Our target is a protein from Bacillales, annotated as a UbiD family decarboxylase. The site is formed largely by helices, with a strand and loops alongside, and it mixes hydrophobic side chains with polar and charged ones.

Here is the target's sequence: MTSISEAKKAIYALKDKTKFERLIYSAAIFTELLAEHQIKPIIVGGLAVEIYSQSGYTTQDSDFVMDGYEIADEILKDLDFHKVGKDWIHTTIGISIEIPSNFLTGDYNKVTELPLEGNKKVYVIGIEDIILDRLRSAVHWKSGEDREWGYRLLLIYYEDIDLEYIETSFQHPSEKDEFKEWVAEVTLEKSKIK

And here is the starting nanobody: QVQLQESGGGLVQAGGSLRLSCAASGSILIILRMGWYRQAPGKQRELVAAIRSSDKIEYANSVKGRFTISRDNAANTVYLQMNSLKPEDTAVYYCNVELPSFDSGPTDYWGQGTQVTVSS

The two are predicted to dock like this:
Amino acid sequence: MTSISEAKKAIYALKDKTKFERLIYSAAIFTELLAEHQIKPIIVGGLAVEIYSQSGYTTQDSDFVMDGYEIADEILKDLDFHKVGKDWIHTTIGISIEIPSNFLTGDYNKVTELPLEGNKKVYVIGIEDIILDRLRSAVHWKSGEDREWGYRLLLIYYEDIDLEYIETSFQHPSEKDEFKEWVAEVTLEKSKIK
Amino acid sequence: QVQLQESGGGLVQAGGSLRLSCAASGSILIILRMGWYRQAPGKQRELVAAIRSSDKIEYANSVKGRFTISRDNAANTVYLQMNSLKPEDTAVYYCNVELPSFDSGPTDYWGQGTQVTVSS
């Protein structure tokens, strides 16, 4: 078990790491402390995209879905994060954390446990659900960037995803239509590689 | 930079066992697929066994029931337990990992290979 004092030292040791390392390892320290309270923070949003794309995407924030908001607030303040509006900001390591929801939009059984160096880990929204998230942004917010990243994740992970789950999870017919276009494009692109 | 280090090869008598391991190191977060291929002299490289991030496992028909693939995700290490070895299992065994790539989709990385020799 990591004490809060040891965890704070570990947070400050991230000062000279890359932004991605600061985001993912601060998330790991946060996860380790919350485990003592039987709480599993789940990485969602842009950091999940950055994780699954292995450094192609860039984000400034860690977004988590988790129960236990008050416990999270205490832990983050003990780690010298400062609450500003909905965000907790650590000025020394230059990152911010947000907890936009207390529940996952998606399947908890698809959440990925990602092992990291030093016997650390994080929990990440399942690849199918982050693809759905980007698809919904592409369709409903007409985000060209989120369309590109949703498609890229689909291309990278096509051999490993549960397509039936995705195809039964649409919340709007336009999501189905857009996803069909992505699958057609992936299929064509893979035929060129082979 | 991704580096693959195979170990565990060697000389063994028919009916014997060997355990291969391959540790992947470098800038790695997610491994899509880890596995083993082999190449005997004068033959094409062939799949032996692979395990995907989805936990799907594939074996070549010639090794089913004799070889077992497993992994340690925390160590980014894949193992191949080879039992009931036959002279026809003699080959260079190559570790393979498939990683996500920002620009090109899944990308394969290969180890240098480890020699397995099964004497009769």

Every structure and outcome we discuss is a model's prediction, and none comes from experiment. Numbering runs sequentially along each chain, without an antibody scheme, and residues are the nanobody's unless I call them the target's.

At the outset, in CDR1, Leu29 rests on target Phe20 and Leu114, Ile30 on target Ile51 and Tyr52, and Leu32 on target Tyr157. In CDR2, Arg52 forms a salt bridge with target Asp160. In CDR3, Pro100 meets target Gln54, Phe102 target Trp149 and Arg152, and Pro106 target Ile156. Each variant is built from, and compared with, the best design so far, the incumbent.

We begin with Leu32 to Asp and Ser101 to Leu. The calculation strongly disfavors this pair and cannot place the nanobody reliably. Putting a charge where leucine lay against target Tyr157 is a plausible cause, though position 101, which grazed target Ile156, also changes.

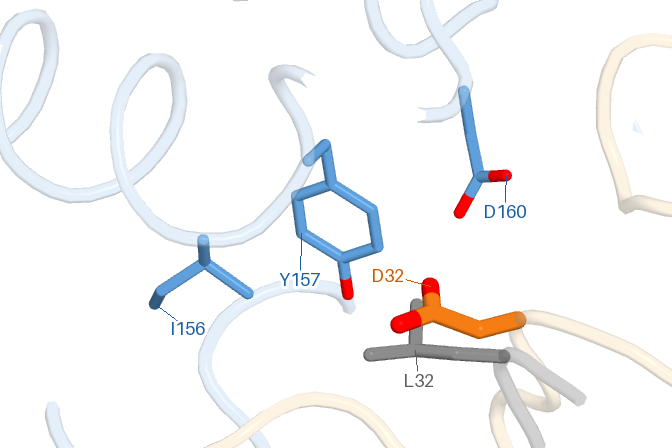
Leu32 to Asp, with the old side chain gray, the new one orange, and target Ile156, Tyr157 and Asp160 blue. In every panel, a dashed line is a polar contact in that particular model; the text goes by what most predictions agree on, which may be fewer bonds.

Next come Ser101 to Asn and Thr107 to Ser. The ranking is essentially level, so the incumbent stays. Position 101 still just brushes target Ile156, and position 107 has no lasting contact either way.

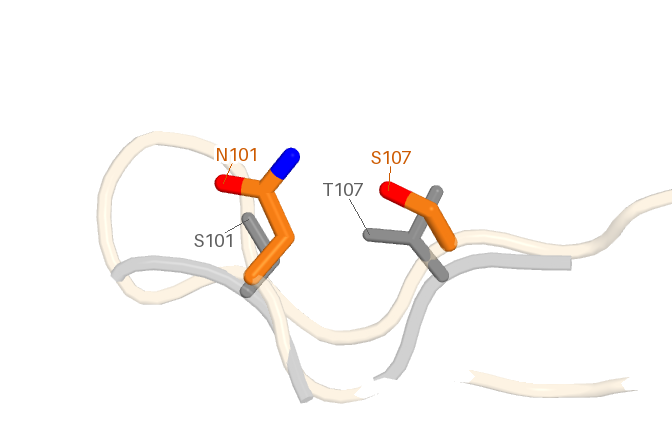
Ser101 to Asn and Thr107 to Ser, with no target residue near enough to draw.

Now take Leu32 to Phe, Ser54 to Arg, Pro100 to Tyr and Phe102 to Leu. This variant ranks far lower, with no dependable pose. Side chains that met target Tyr157, Gln54 and Trp149 are reshaped together, so we cannot assign blame.

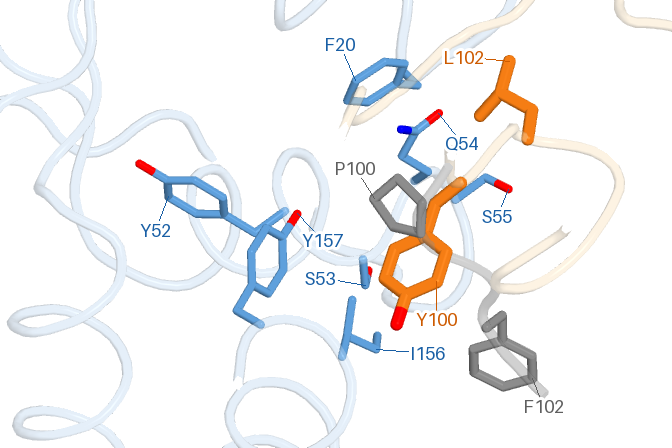
Phe102 to Leu and Pro100 to Tyr, laid onto the earlier pose, with target Tyr52, Gln54 and Ile156.

What about Ile30 to His and Arg52 to Lys? They are heavily disfavored, and the binding mode becomes uncertain. Histidine may be too polar for target Ile51 and Tyr52, while lysine keeps the charge but perhaps not arginine's geometry against target Asp160.

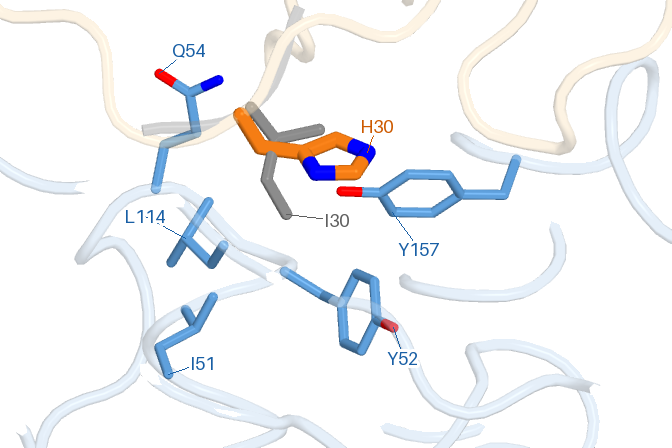
Ile30 to His among target Ile51, Tyr52 and Gln54.

With Leu29 to Val and Pro100 to Phe, the ranking falls steeply, and no convincing complex emerges. Valine may fall short of target Phe20 and Leu114, and losing proline could loosen the loop beside target Gln54.

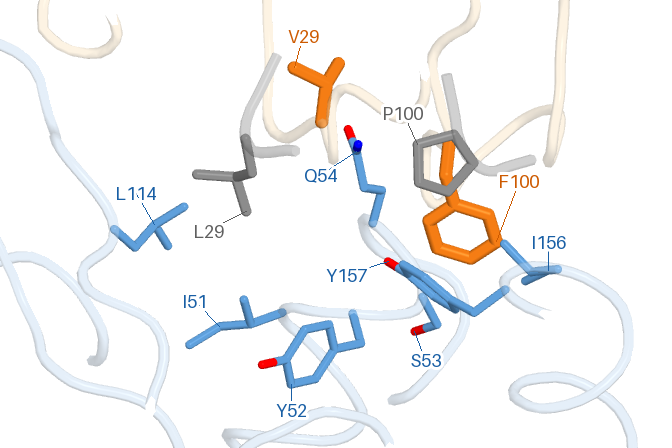
Pro100 to Phe and Leu29 to Val, laid onto the earlier pose, with target Gln54 and Leu114.

Consider Leu32 to Phe, Arg52 to Pro, Ser101 to Gly and Phe102 to Leu. The set ranks much lower and has no settled placement. Proline cannot form the salt bridge to target Asp160, and both it and glycine may alter loop shape.

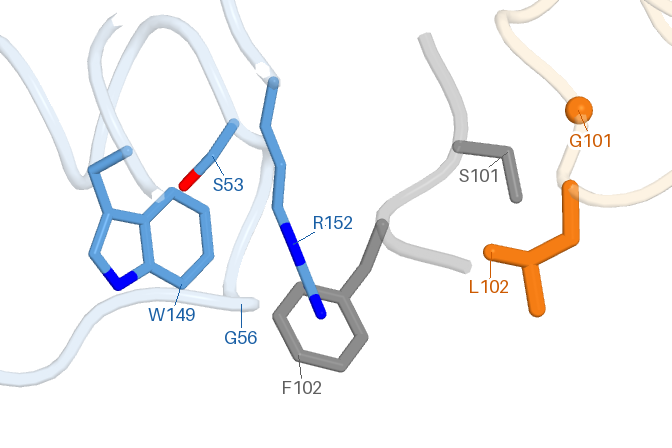
Phe102 to Leu and Ser101 to Gly, laid onto the earlier pose, with target Trp149 and Arg152.

Then we have Ser53 to Tyr and Phe102 to Tyr. The calculation strongly favors this variant, which becomes the incumbent. Where serine only skimmed target Asp160, Tyr53 lies against target Tyr157 and Asp160 and hydrogen-bonds to target Thr112. Tyr102 stays on target Arg152, trading contact with target Trp149 for a hydrogen bond to target Glu148. Ser54 gains hydrogen bonds to target Asp160, while Pro106 leaves target Ile156. A ring filling unused space at 53 is an appealing explanation, but either replacement could contribute.

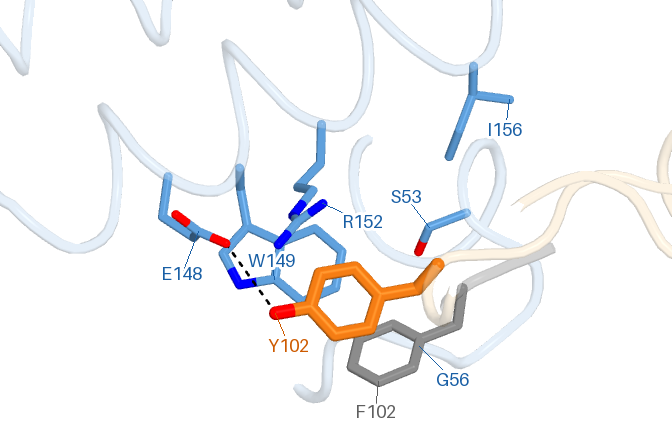
Phe102 to Tyr beside target Glu148, Trp149 and Arg152.

From there, we try Leu32 to Tyr, Pro100 to Thr, Ser101 to Pro and Tyr102 to Phe. The result ranks far lower, its pose unresolved. Shifting a proline may distort CDR3, and tyrosine may crowd the spot where Leu32 touched target Ile156 and Tyr157.

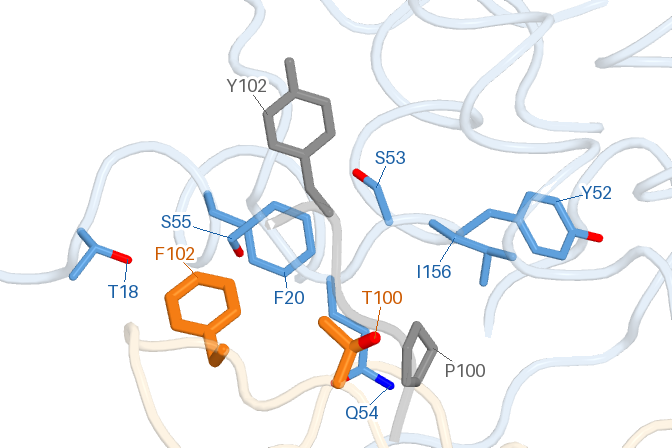
Tyr102 to Phe and Pro100 to Thr, laid onto the earlier pose, with target Gln54 and Ile156.

Another variant combines Leu29 to Trp, Ile31 to Val, Leu32 to Ile and Arg52 to Tyr. It is sharply disfavored and cannot be positioned with confidence. Tryptophan may overfill Leu29's niche among target Phe20, Ile24, Ile51 and Leu114, and tyrosine removes the charge facing target Asp160.

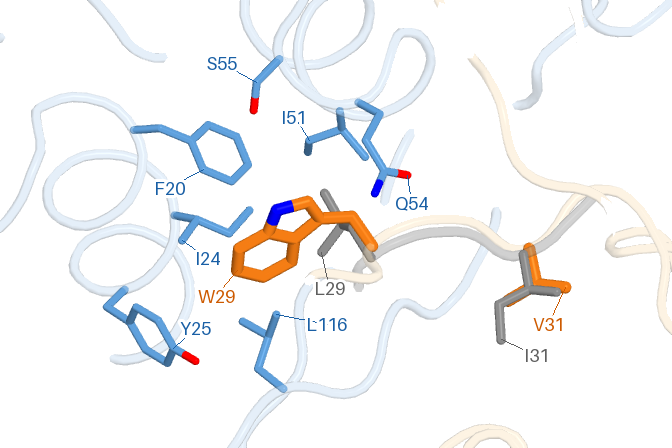
Leu29 to Trp and Ile31 to Val, with target Phe20, Ile24 and Ile51.

Now for Tyr53 to Phe and Pro106 to Ala. This ranks higher, and both replacements carry forward. Phe53 gives up the hydrogen bond but contacts target Tyr52, Thr112, Tyr157 and Asp160, suggesting that the ring matters more than the hydroxyl. Position 106 stays clear of the target, while Pro100 reaches target Ile156 and Tyr102 gains a backbone hydrogen bond with target Arg152.

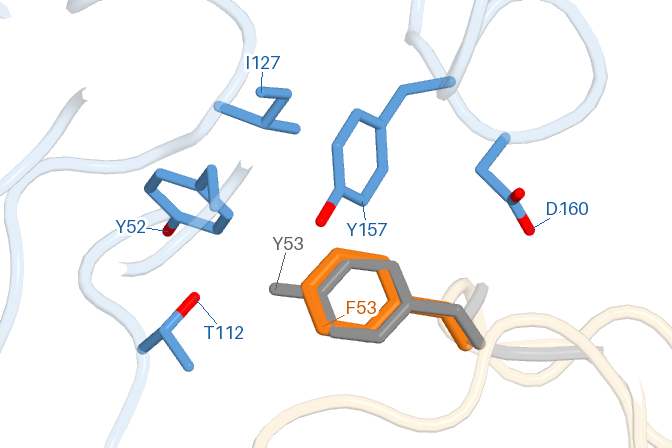
Tyr53 to Phe among target Tyr52, Thr112, Tyr157 and Asp160.

Ile31 to Leu, Leu32 to Ile, Ser54 to Leu and Tyr102 to Trp together rank lower. Trp102 keeps tyrosine's contacts, so the cost may lie elsewhere. Leu54 loses serine's hydrogen bonds to target Asp160, Ile32 misses target Ile156, and Leu29 sheds much of its hydrophobic packing.

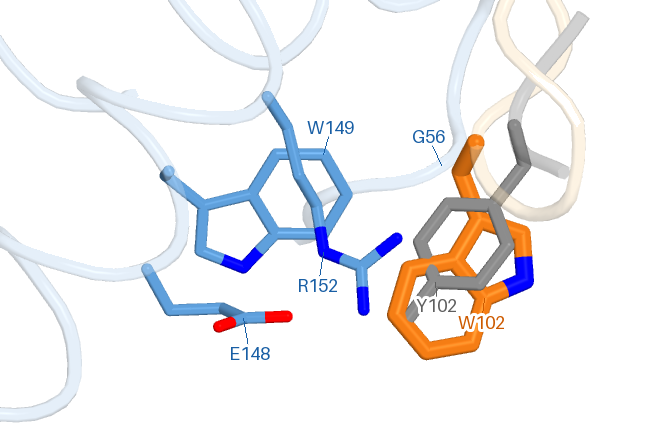
Tyr102 to Trp beside target Trp149 and Arg152.

Suppose we change Arg52 to Glu and Ser54 to His. The calculation disfavors that by a wide margin. The salt bridge gives way to a negative charge near target Asp160, which presumably repels it. His54 hydrogen-bonds to target Glu128, abandoning serine's bonds to the aspartate.

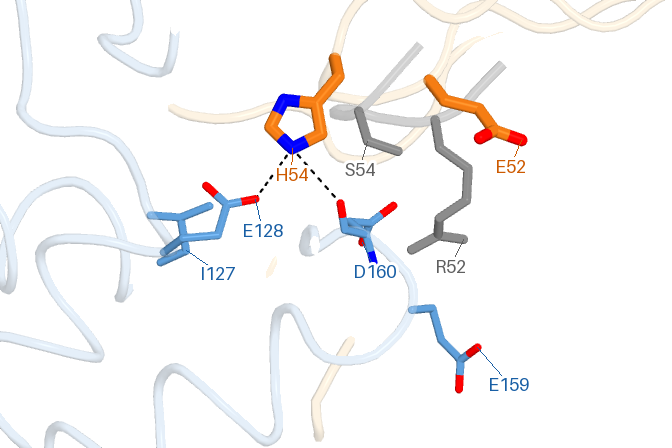
Ser54 to His and Arg52 to Glu, with target Glu128, Glu159 and Asp160.

Leu29 to Arg with Lys56 to Pro ranks far below the incumbent. The nanobody docks differently, with Arg29 pairing with target Asp160, away from leucine's hydrophobic niche, which probably suits a charge poorly. Position 56 loses its hydrogen bond to the backbone of target Glu159.

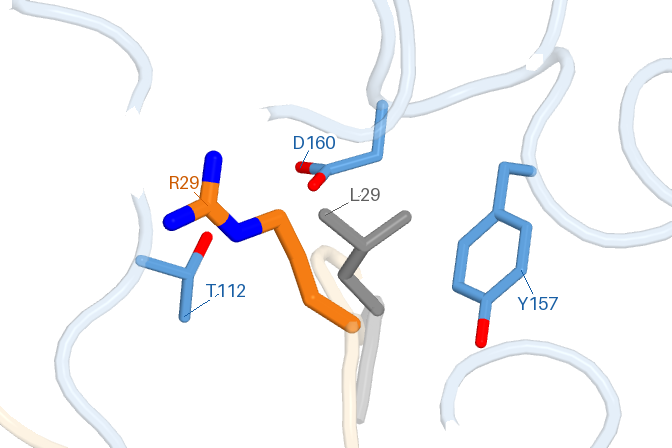
Leu29 to Arg, with the old binder laid onto the new pose, near target Thr112, Tyr157 and Asp160.

We turn to Phe53 to Trp, Asp55 to Gly, Ser101 to Asn and Asp103 to Leu. This variant is favored and takes over as incumbent. The larger ring exchanges target Thr112 for target Ile127, and Leu103 lightly touches target Arg152, Leu155 and Glu189, where aspartate had no stable contact. Contacts at 55 and 101 are unchanged. Framework Ala74 meets target Pro115, though CDR1 loses some packing. Removing negative charges near an acidic surface may also help, but the contributions cannot be separated.

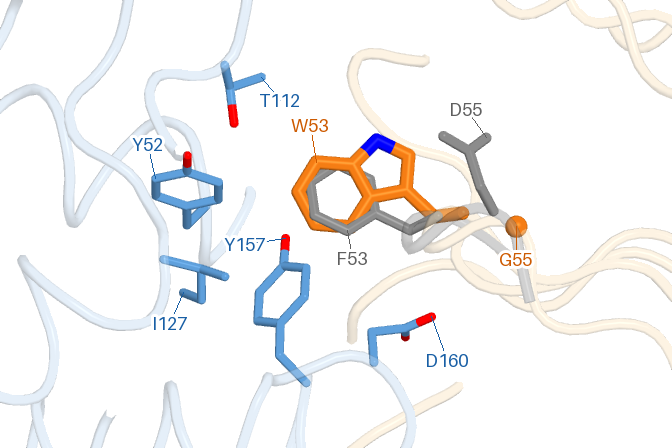
Phe53 to Trp and Asp55 to Gly, with target Tyr52, Ile127, Tyr157 and Asp160.

Next are Leu29 to Tyr, Leu32 to Gln, Lys56 to Arg and Tyr102 to Phe. The ranking drops a long way. Arg56 and Phe102 preserve the earlier contacts, but Gln32 leaves target Tyr157, despite bonding to the backbone of target Ile156. Tyr29 shifts toward target Leu114 and Leu116, and Ile30 loses its backbone hydrogen bond with target Gln54. A disturbed CDR1 seems the likeliest cause.

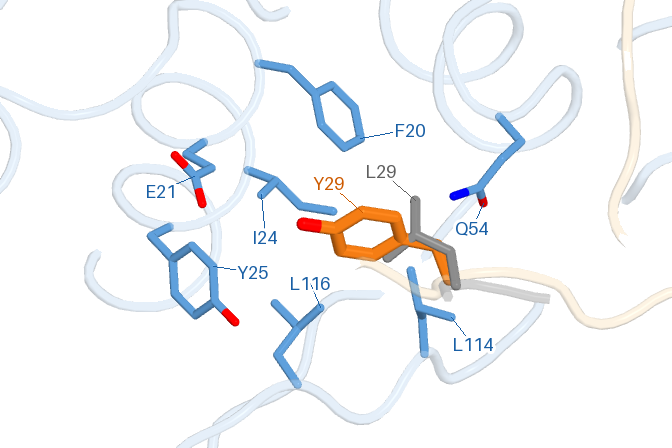
Leu29 to Tyr among target Phe20, Ile24, Leu114 and Leu116.

How about Leu32 to Met and Leu103 to Asp? The pair is strongly disfavored. Methionine retains target Ile156 and Tyr157, Ile30 slips off that tyrosine, and Asp103 grazes only target Arg152. These modest changes do not readily explain so large a fall.

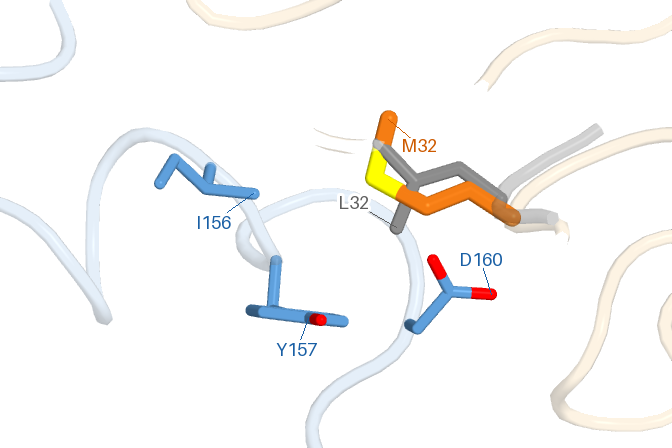
Leu32 to Met beside target Ile156, Tyr157 and Asp160.

Take Leu32 to Trp, Arg52 to Tyr, Ser54 to Thr and Tyr102 to His. This combination ranks much lower and yields no trustworthy pose. Extra bulk against target Ile156 and Tyr157 could contribute, as could losing the salt bridge to target Asp160.

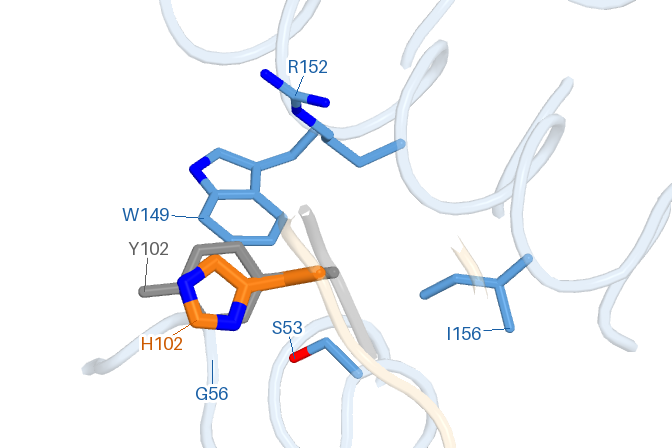
Tyr102 to His beside target Gly56, Trp149 and Arg152.

The best design overall therefore carries Trp53, Gly55, Asn101, Tyr102, Leu103 and Ala106. It ranks far above the start, and its interface is predicted with confidence.

Here is its sequence: QVQLQESGGGLVQAGGSLRLSCAASGSILIILRMGWYRQAPGKQRELVAAIRWSGKIEYANSVKGRFTISRDNAANTVYLQMNSLKPEDTAVYYCNVELPNYLSGATDYWGQGTQVTVSS

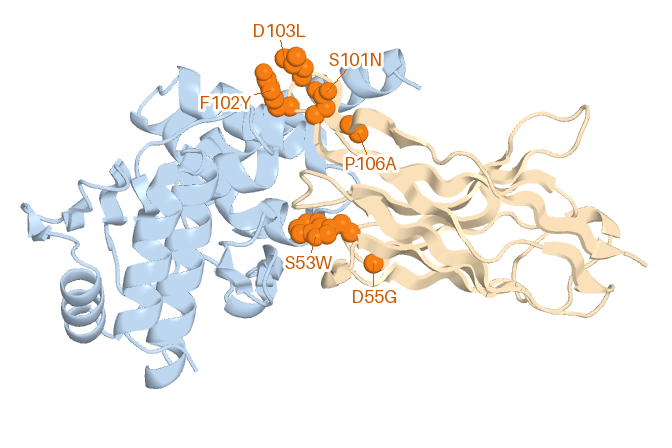
The final complex, target pale blue and nanobody pale orange, with side chains that differ from the start as orange spheres.

So what does this target want? In CDR1, the predictions favor medium-sized aliphatic side chains: Leu29 against target Phe20, Ile24 and Ile51, Ile30 against target Tyr52, and Leu32 against target Ile156 and Tyr157. In CDR2, they favor a large aromatic ring at 53, flanked by Arg52 and Ser54 engaging target Asp160, with Lys56 bonding to the backbone of target Glu159. In CDR3, they favor Pro100 beside target Gln54, an aromatic residue such as Tyr102 on target Trp149 and Arg152, and perhaps leucine over aspartate at 103.

Because replacements always come in groups here, these preferences are inferences. With that caution, the predictions argue against charge or extra bulk at 29 and 32, against giving up Arg52 or Ser54, and against placing an acid beside target Asp160.